The target is quinol monooxygenase from Actinomycetes.

Target sequence: MATIVSATWIAIEGHEGTVAESLQSLVEATHAEPGNLVYEVYVDDAEPRVFRIFEKYVDDDAFQAHIDSPHFSEYGTLGAIPHLEGRERRTFRAL

Starting minibinder sequence: SSSRRAIIRQLMNLFEILQELIERLKRLIKEGASEEAIESVMKQIEDVIRAIMEIIEELIELL

The two are predicted to dock like this:
């Protein structure tokens, strides 16, 4: 059963560039994961601090492997998340 | 100041991450996870602690 994730990351004012650079590296590394099907990041045209992340994995174990990966630690946990003013994550399943 | 406020928010984020990693470590130990899985989480905890210390040094320089 595919695991679908939607996340919103809101950068601290002035930290948008740092978050964007970390997210670009995270996207590249995540695409190499055998269980990742989709990993796309979008920036709100009107609100450059707001990033939306759309993710899809073959199953819950693949999503957990993404969270536990060295690249998530480097670019997510250490690179981007400390520079956020807020973040939200929701999980979905296909209709 | 906005700089000091941003640094404090970064510290709060890092402490939240640290708490989540500690809870994951506890679960891995309780579940009898592999040595490799436990060592990976411990390394992440160490990296986060190092990042916290670096941010604290930045905050001290603003005092």

All structures and outcomes here are computer predictions rather than measurements, with binding judged by how a model scores the interface.

## Mutant 1: E16->L

The starting design is the first template. What happens when its first helix trades a glutamate for leucine, E16->L?

Result: Predicted binding is weaker. The binder's E16 only grazes target R87, yet with leucine the model cannot place the binder reliably. A negative charge near that arginine may matter even without close contact. E16 stays.

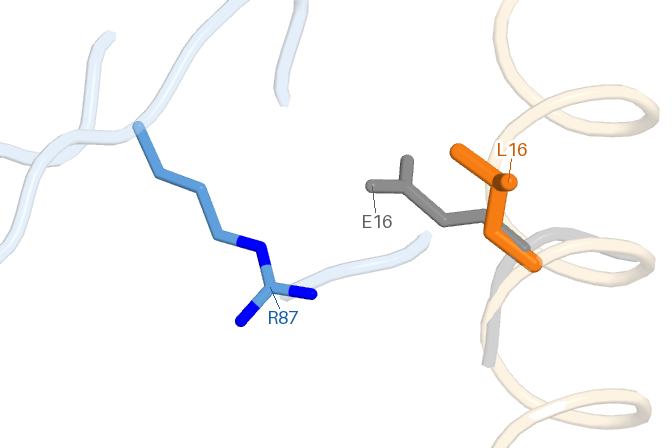
E16->L beside target R87, with the old side chain in gray, the new one in orange and target residues in blue. Here and below, any dashes link polar atoms that lie close in one sampled model; the discussion ignores those that don't recur across predictions.

## Mutant 2: N13->S

Can a smaller polar side chain serve in the first helix, with N13->S?

Result: This mutant is inferior by the score and is set aside. The binder's N13 hydrogen-bonds to the backbone of target I81, P82 and L84 and rests against P82. Serine yields no trustworthy bound structure, probably because one short hydroxyl cannot replace an amide that bridges several backbone groups.

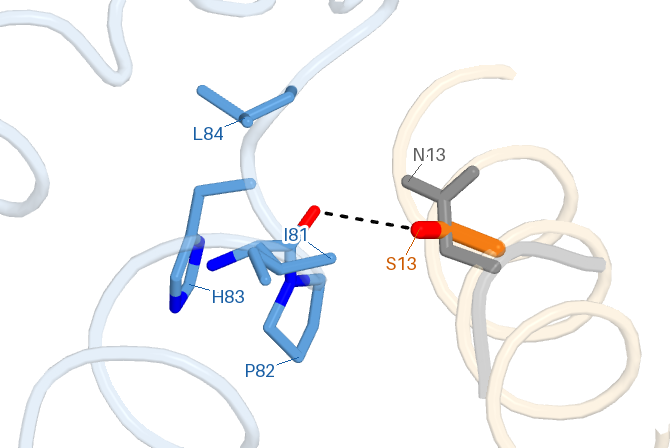
N13->S with target I81, P82, H83 and L84.

## Mutant 3: N13->D

What if the shape is preserved and the chemistry changes, with N13->D?

Result: Predicted binding is weaker, and no convincing complex emerges. Aspartate is about the size of asparagine, but its carboxylate cannot donate hydrogen bonds to backbone carbonyls. Together with serine, it suggests that this stretch of target backbone needs both the reach and the donor of the amide. N13 remains.

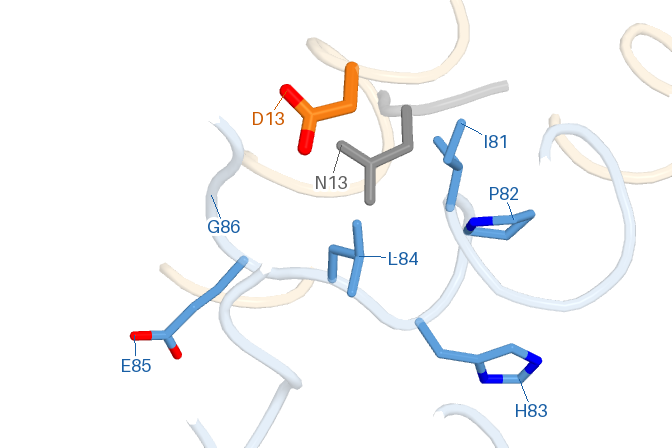
N13->D alongside target residues I81 through G86.

## Mutant 4: Q10->M

One helical turn earlier, how does the binder fare with Q10->M?

Result: Predicted binding is stronger, and M10 enters the template. Glutamine lies against target P82 and hydrogen-bonds to H83, whereas methionine gives up that bond and packs against both residues. A flexible, nonpolar side chain plausibly suits these two rings and is cheaper to remove from water than an amide.

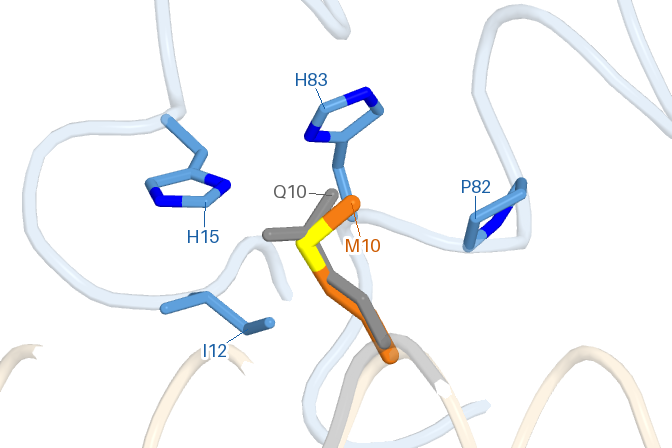
Q10->M among target I12, H15, P82 and H83.

## Mutant 5: A6->L

What does more hydrophobic bulk do near the start of the first helix, with A6->L?

Result: The mutant is inferior by the score, so alanine stays. A6 just brushes target I12 and H15, while leucine presses against both, and the binder's Q44 gains a hydrogen bond to the backbone of target D68. These added contacts do not explain the loss.

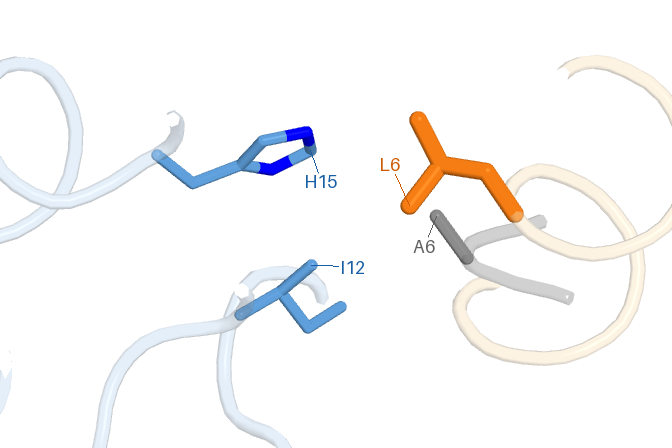
A6->L next to target I12 and H15.

## Mutant 6: L14->A

Suppose a leucine is trimmed to a methyl group. What follows from L14->A?

Result: Weaker predicted binding follows, and L14 is retained. The binder's leucine sits against target P82, and with alanine the model finds no dependable arrangement of the two chains. Alanine is probably too short to cover the proline ring.

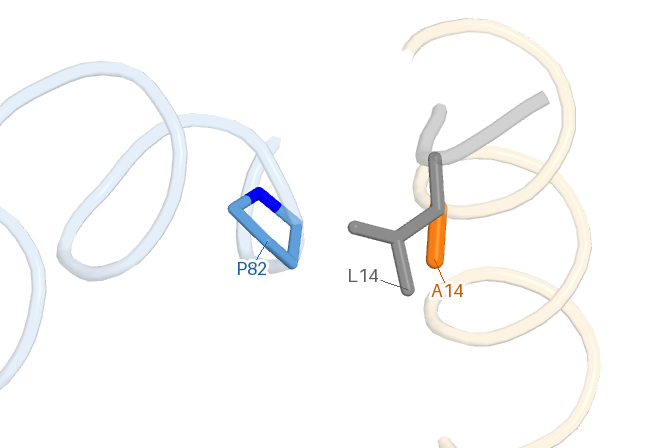
L14->A opposite target P82.

## Mutant 7: I17->L

Does it matter where a side chain branches, as in I17->L?

Result: Predicted binding is weaker, so the template keeps isoleucine. Both isomers contact target T77 and I81. The mutant even adds a hydrogen bond from binder S40 to the backbone of target D68, and packing of binder D47 against target L78. The contacts leave the decline unexplained, though isoleucine's shape may fit more snugly.

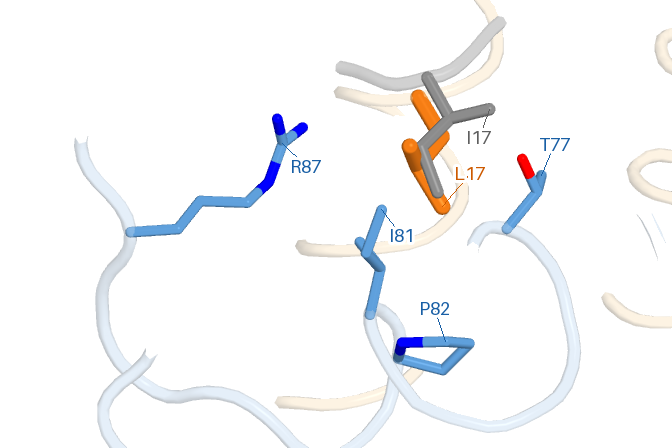
I17->L with target T77, I81, P82 and R87.

## Mutant 8: L14->N

How does a polar residue of roughly leucine's shape perform, with L14->N?

Result: It is inferior by the score and is dropped. Asparagine scarcely reaches target P82, and the binder's M10 loses its packing there too, although binder Q44 gains a hydrogen bond to target S73. Taken with the alanine mutant, this suggests that position 14 needs both bulk and a nonpolar surface.

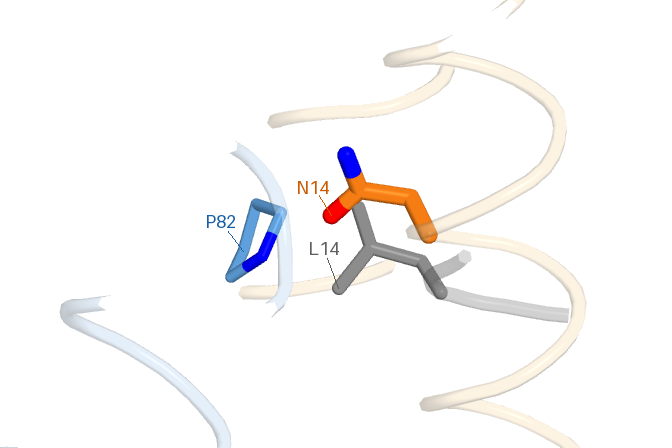
L14->N near target P82.

## Mutant 9: S3->E

What comes of placing a negative charge near the binder's N terminus, S3->E?

Result: Predicted binding is stronger, and E3 is carried forward. Neither serine nor glutamate keeps any contact with the target, so the interface offers no direct explanation. Glutamate may steady the first helix, since negative charge is generally favorable at a helix's N-terminal end.

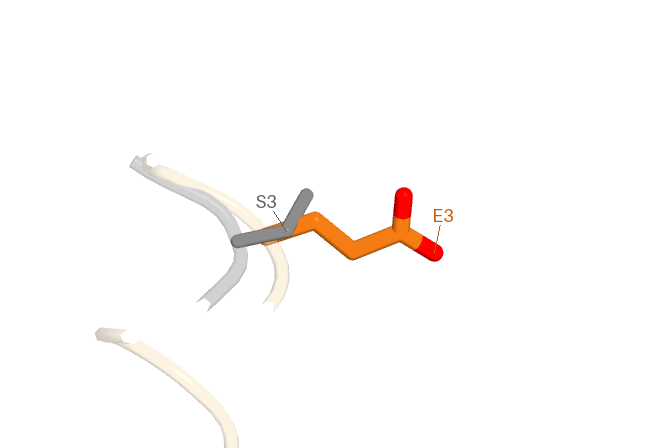
S3->E, with no target residue close enough to draw.

## Mutant 10: R9->Y and E20->D

What is the joint effect of an aromatic ring, R9->Y, and a shorter acid, E20->D?

Result: Predicted binding is far weaker, and neither substitution is kept. In the template, R9 leans on target I12, while the new tyrosine meets both I12 and E85. Aspartate loses the salt bridge that E20 makes with target R87, and binder R24 no longer packs against target Q64. The broken salt bridge is a plausible cause, but neither substitution is tested alone.

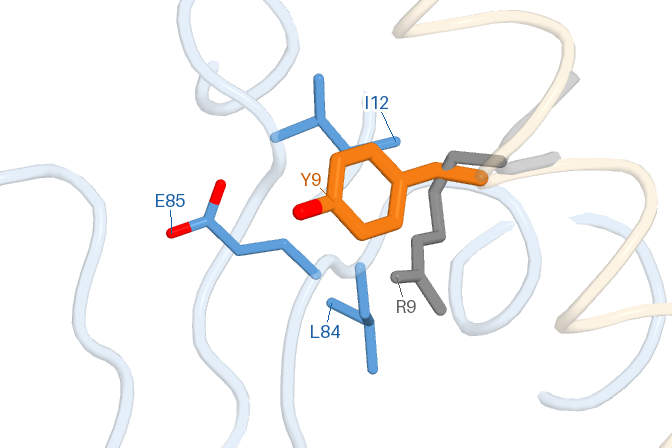
R9->Y with target I12, L84 and E85.

## Mutant 11: L21->K

Further along the first helix, what does a positive charge do, with L21->K?

Result: The mutant is far superior by the score and becomes the template. Leucine has no lasting contact with the target, and lysine only skims target I67 and T77, too little to explain so large a gain. Lysine may suit a partly exposed edge, where its hydrocarbon stem can approach the target while its charge stays in water.

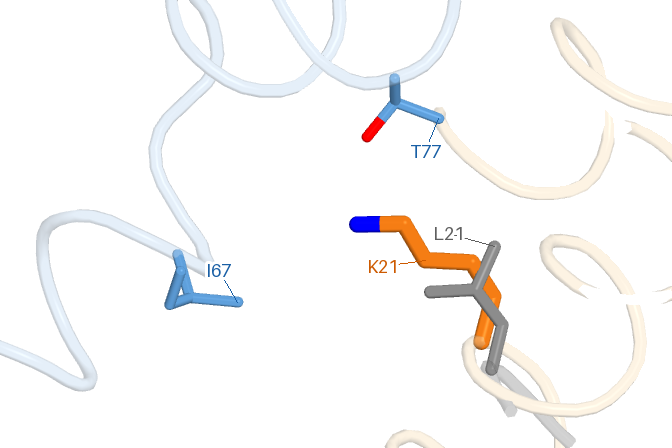
L21->K beside target I67 and T77.

## Mutant 12: L18->G

What happens when a side chain in the middle of that helix is removed altogether, L18->G?

Result: Predicted binding is stronger, and G18 joins the template. Neither residue engages the target itself, but binder N13 now packs against target I81, and binder K21 against target T77. Glycine usually destabilizes a helix, yet here the loss of bulk may let neighboring residues settle closer to the target.

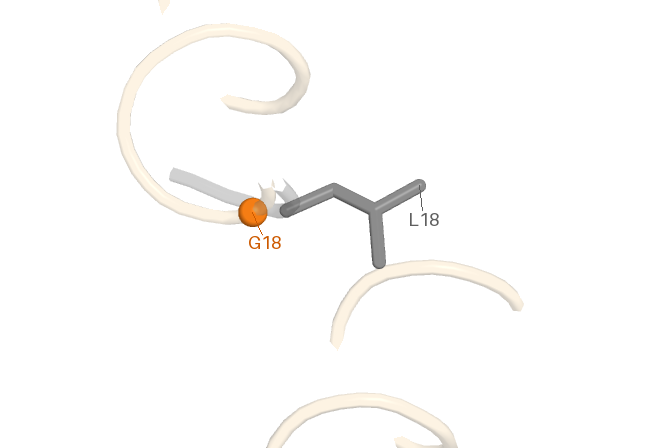
L18->G, with no target residue within drawing range.

## Mutant 13: S40->N and V41->I

In the binder's second helix, how do S40->N and V41->I fare together?

Result: The pair is superior by the score, and both are adopted. Neither original residue holds a target contact. N40 now hydrogen-bonds to the backbone of target D68, and I41 packs against the same residue. The larger side chains appear to bridge a gap, although the gain cannot be assigned to either one.

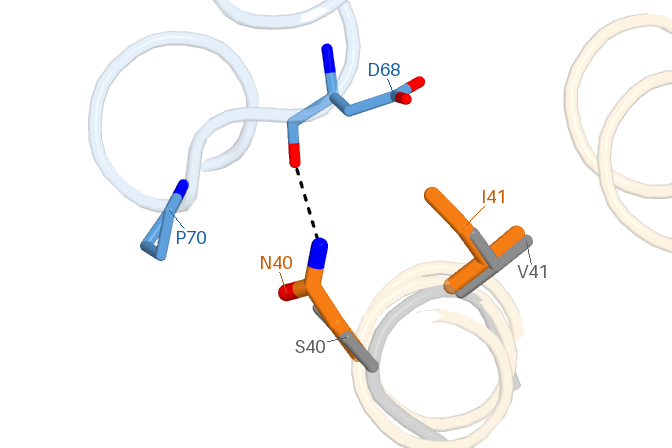
S40->N and V41->I with target D68 and P70.

## Mutant 14: E57->K

Does reversing a charge near the binder's C terminus, E57->K, make a difference?

Result: Predicted binding is about the same, and the template keeps E57. Neither side chain makes a persistent contact with the target, which fits a position whose charge matters little to the interface.

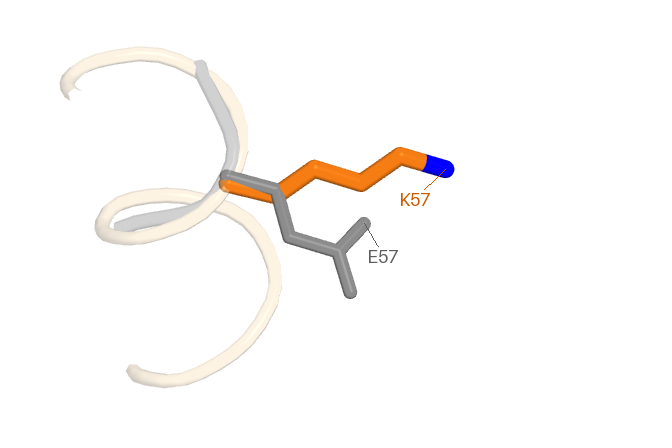
E57->K, with no target residue near enough to show.

## Mutant 15: A6->T

Back at position 6, what does a small branched residue do, with A6->T?

Result: The two designs are comparable by the score, so A6 stays. Threonine packs against target I12, where alanine has only glancing contact with I12 and H15. Given the leucine mutant, this position seems to tolerate modest growth without rewarding added contact.

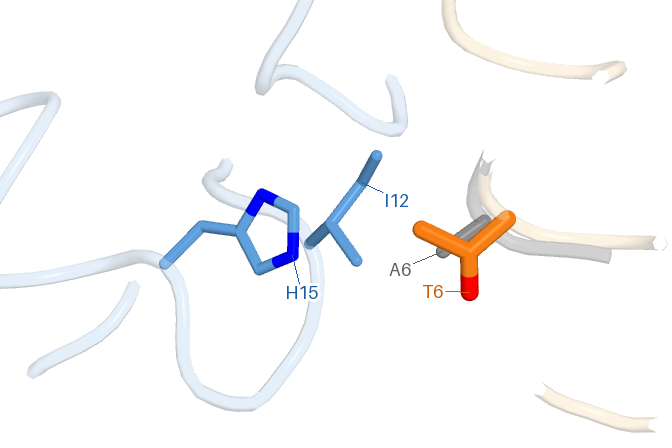
A6->T next to target I12 and H15.

## Mutant 16: R24->A

How does the design respond when a long, charged side chain is cut back, R24->A?

Result: Predicted binding is far weaker, and arginine stays. The binder's R24 lies along target Q64 and forms a salt bridge with D68. Alanine loses both interactions and retains only a faint touch on D68. Arginine likely suits this site because it supplies length for packing and a positive charge for the acid.

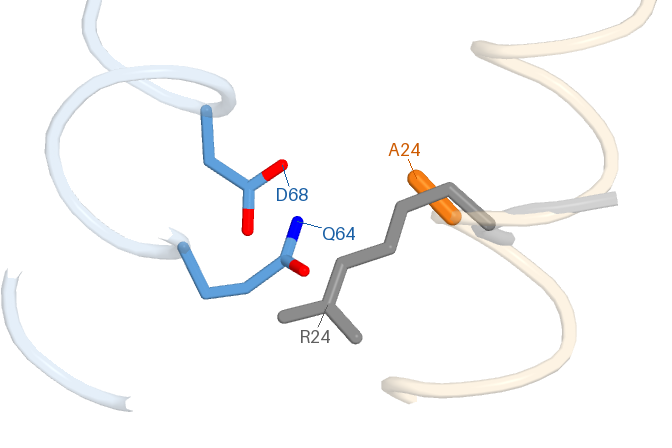
R24->A facing target Q64 and D68.

## Mutant 17: E23->D and V48->I

What do two conservative substitutions, E23->D and V48->I, do together?

Result: They leave predicted binding essentially unchanged and are not carried forward. Binder position 23 has no stable target contact with either acid. V48 lightly touches target T77 and L78, while isoleucine packs against T77. Meanwhile binder K21 exchanges its packing on T77 for a hydrogen bond to the backbone of target I67, so gains and losses may cancel.

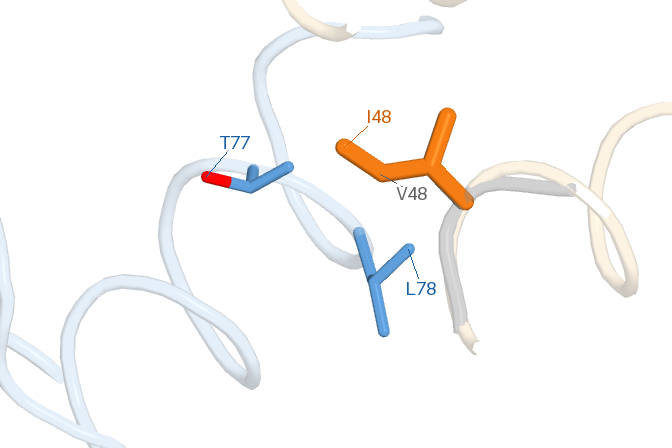
V48->I with target T77 and L78.

## Mutant 18: S2->K

What does a lysine do at the very start of the binder, with S2->K?

Result: The mutant is about level with the template by the score, and S2 remains. Serine makes no sustained contact, whereas lysine forms a salt bridge with target E13. An ion pair at a presumably mobile, water-exposed chain end may be worth little.

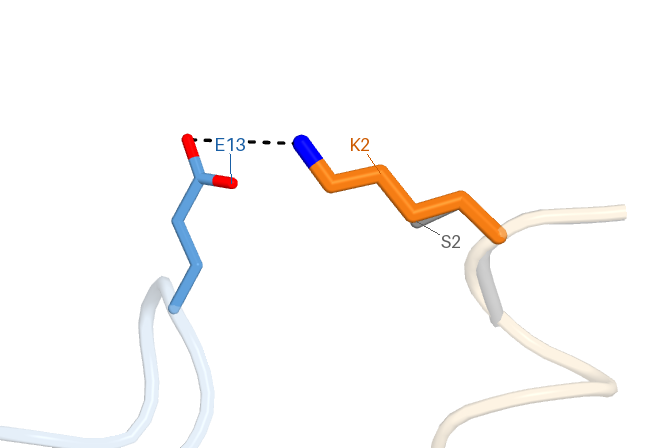
S2->K and target E13.

## Mutant 19: Q44->I

What happens when a glutamine in the second helix turns hydrophobic, Q44->I?

Result: Predicted binding is weaker, so Q44 is retained. In the template it hydrogen-bonds to the backbone of target D68 and rests on S73. Isoleucine keeps only the S73 contact. Binder N40 and I41 also lose their hold on target D68, and binder N13 its packing on target I81, while binder D47 gains contact with target L78. The glutamine's amide may help position the whole second helix.

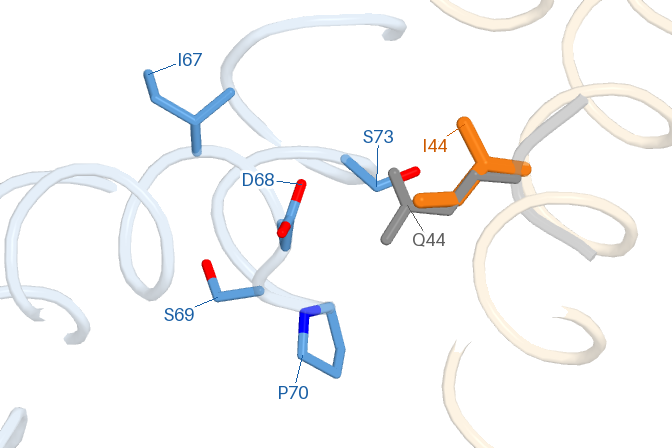
Q44->I among target I67, D68, S69, P70 and S73.

## The overall design

The best design carries S3->E, Q10->M, L18->G, L21->K, S40->N and V41->I. Its predicted binding is far stronger than that of the starting design, and its interface is modelled with confidence.

Final sequence: SSERRAIIRMLMNLFEIGQEKIERLKRLIKEGASEEAIENIMKQIEDVIRAIMEIIEELIELL

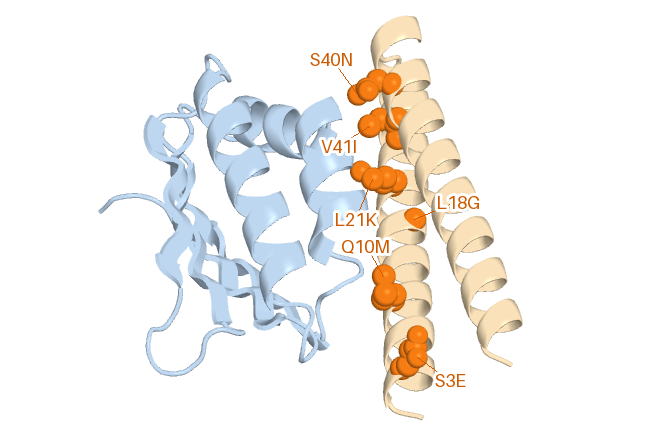
The whole final complex, with the target in pale blue, the binder in pale orange and side chains that differ from the start as orange spheres.

## What does this target want from a binder?

Around target I81 to L84, the predictions favor an asparagine at binder position 13 that bonds to the backbone, surrounded by nonpolar side chains: M10 on target P82 and H83, L14 on P82, and I17 on T77 and I81.

They also favor matched charges. Binder R24 pairs with target D68, and binder E20 with target R87, though the evidence for E20 comes from a double mutant. On the binder's second helix, they prefer amides at 40 and 44 directed at the backbone of target D68, with I41 alongside. Binder E3, G18 and especially K21 improve predicted binding for less certain reasons.

The predictions argue against serine or aspartate at binder position 13, small or polar residues at 14, leucine at 6, 16 or 17, alanine at 24, isoleucine at 44, and R9->Y combined with E20->D. Extra contacts alone are a poor guide, since several mutants gain them without any gain in predicted binding.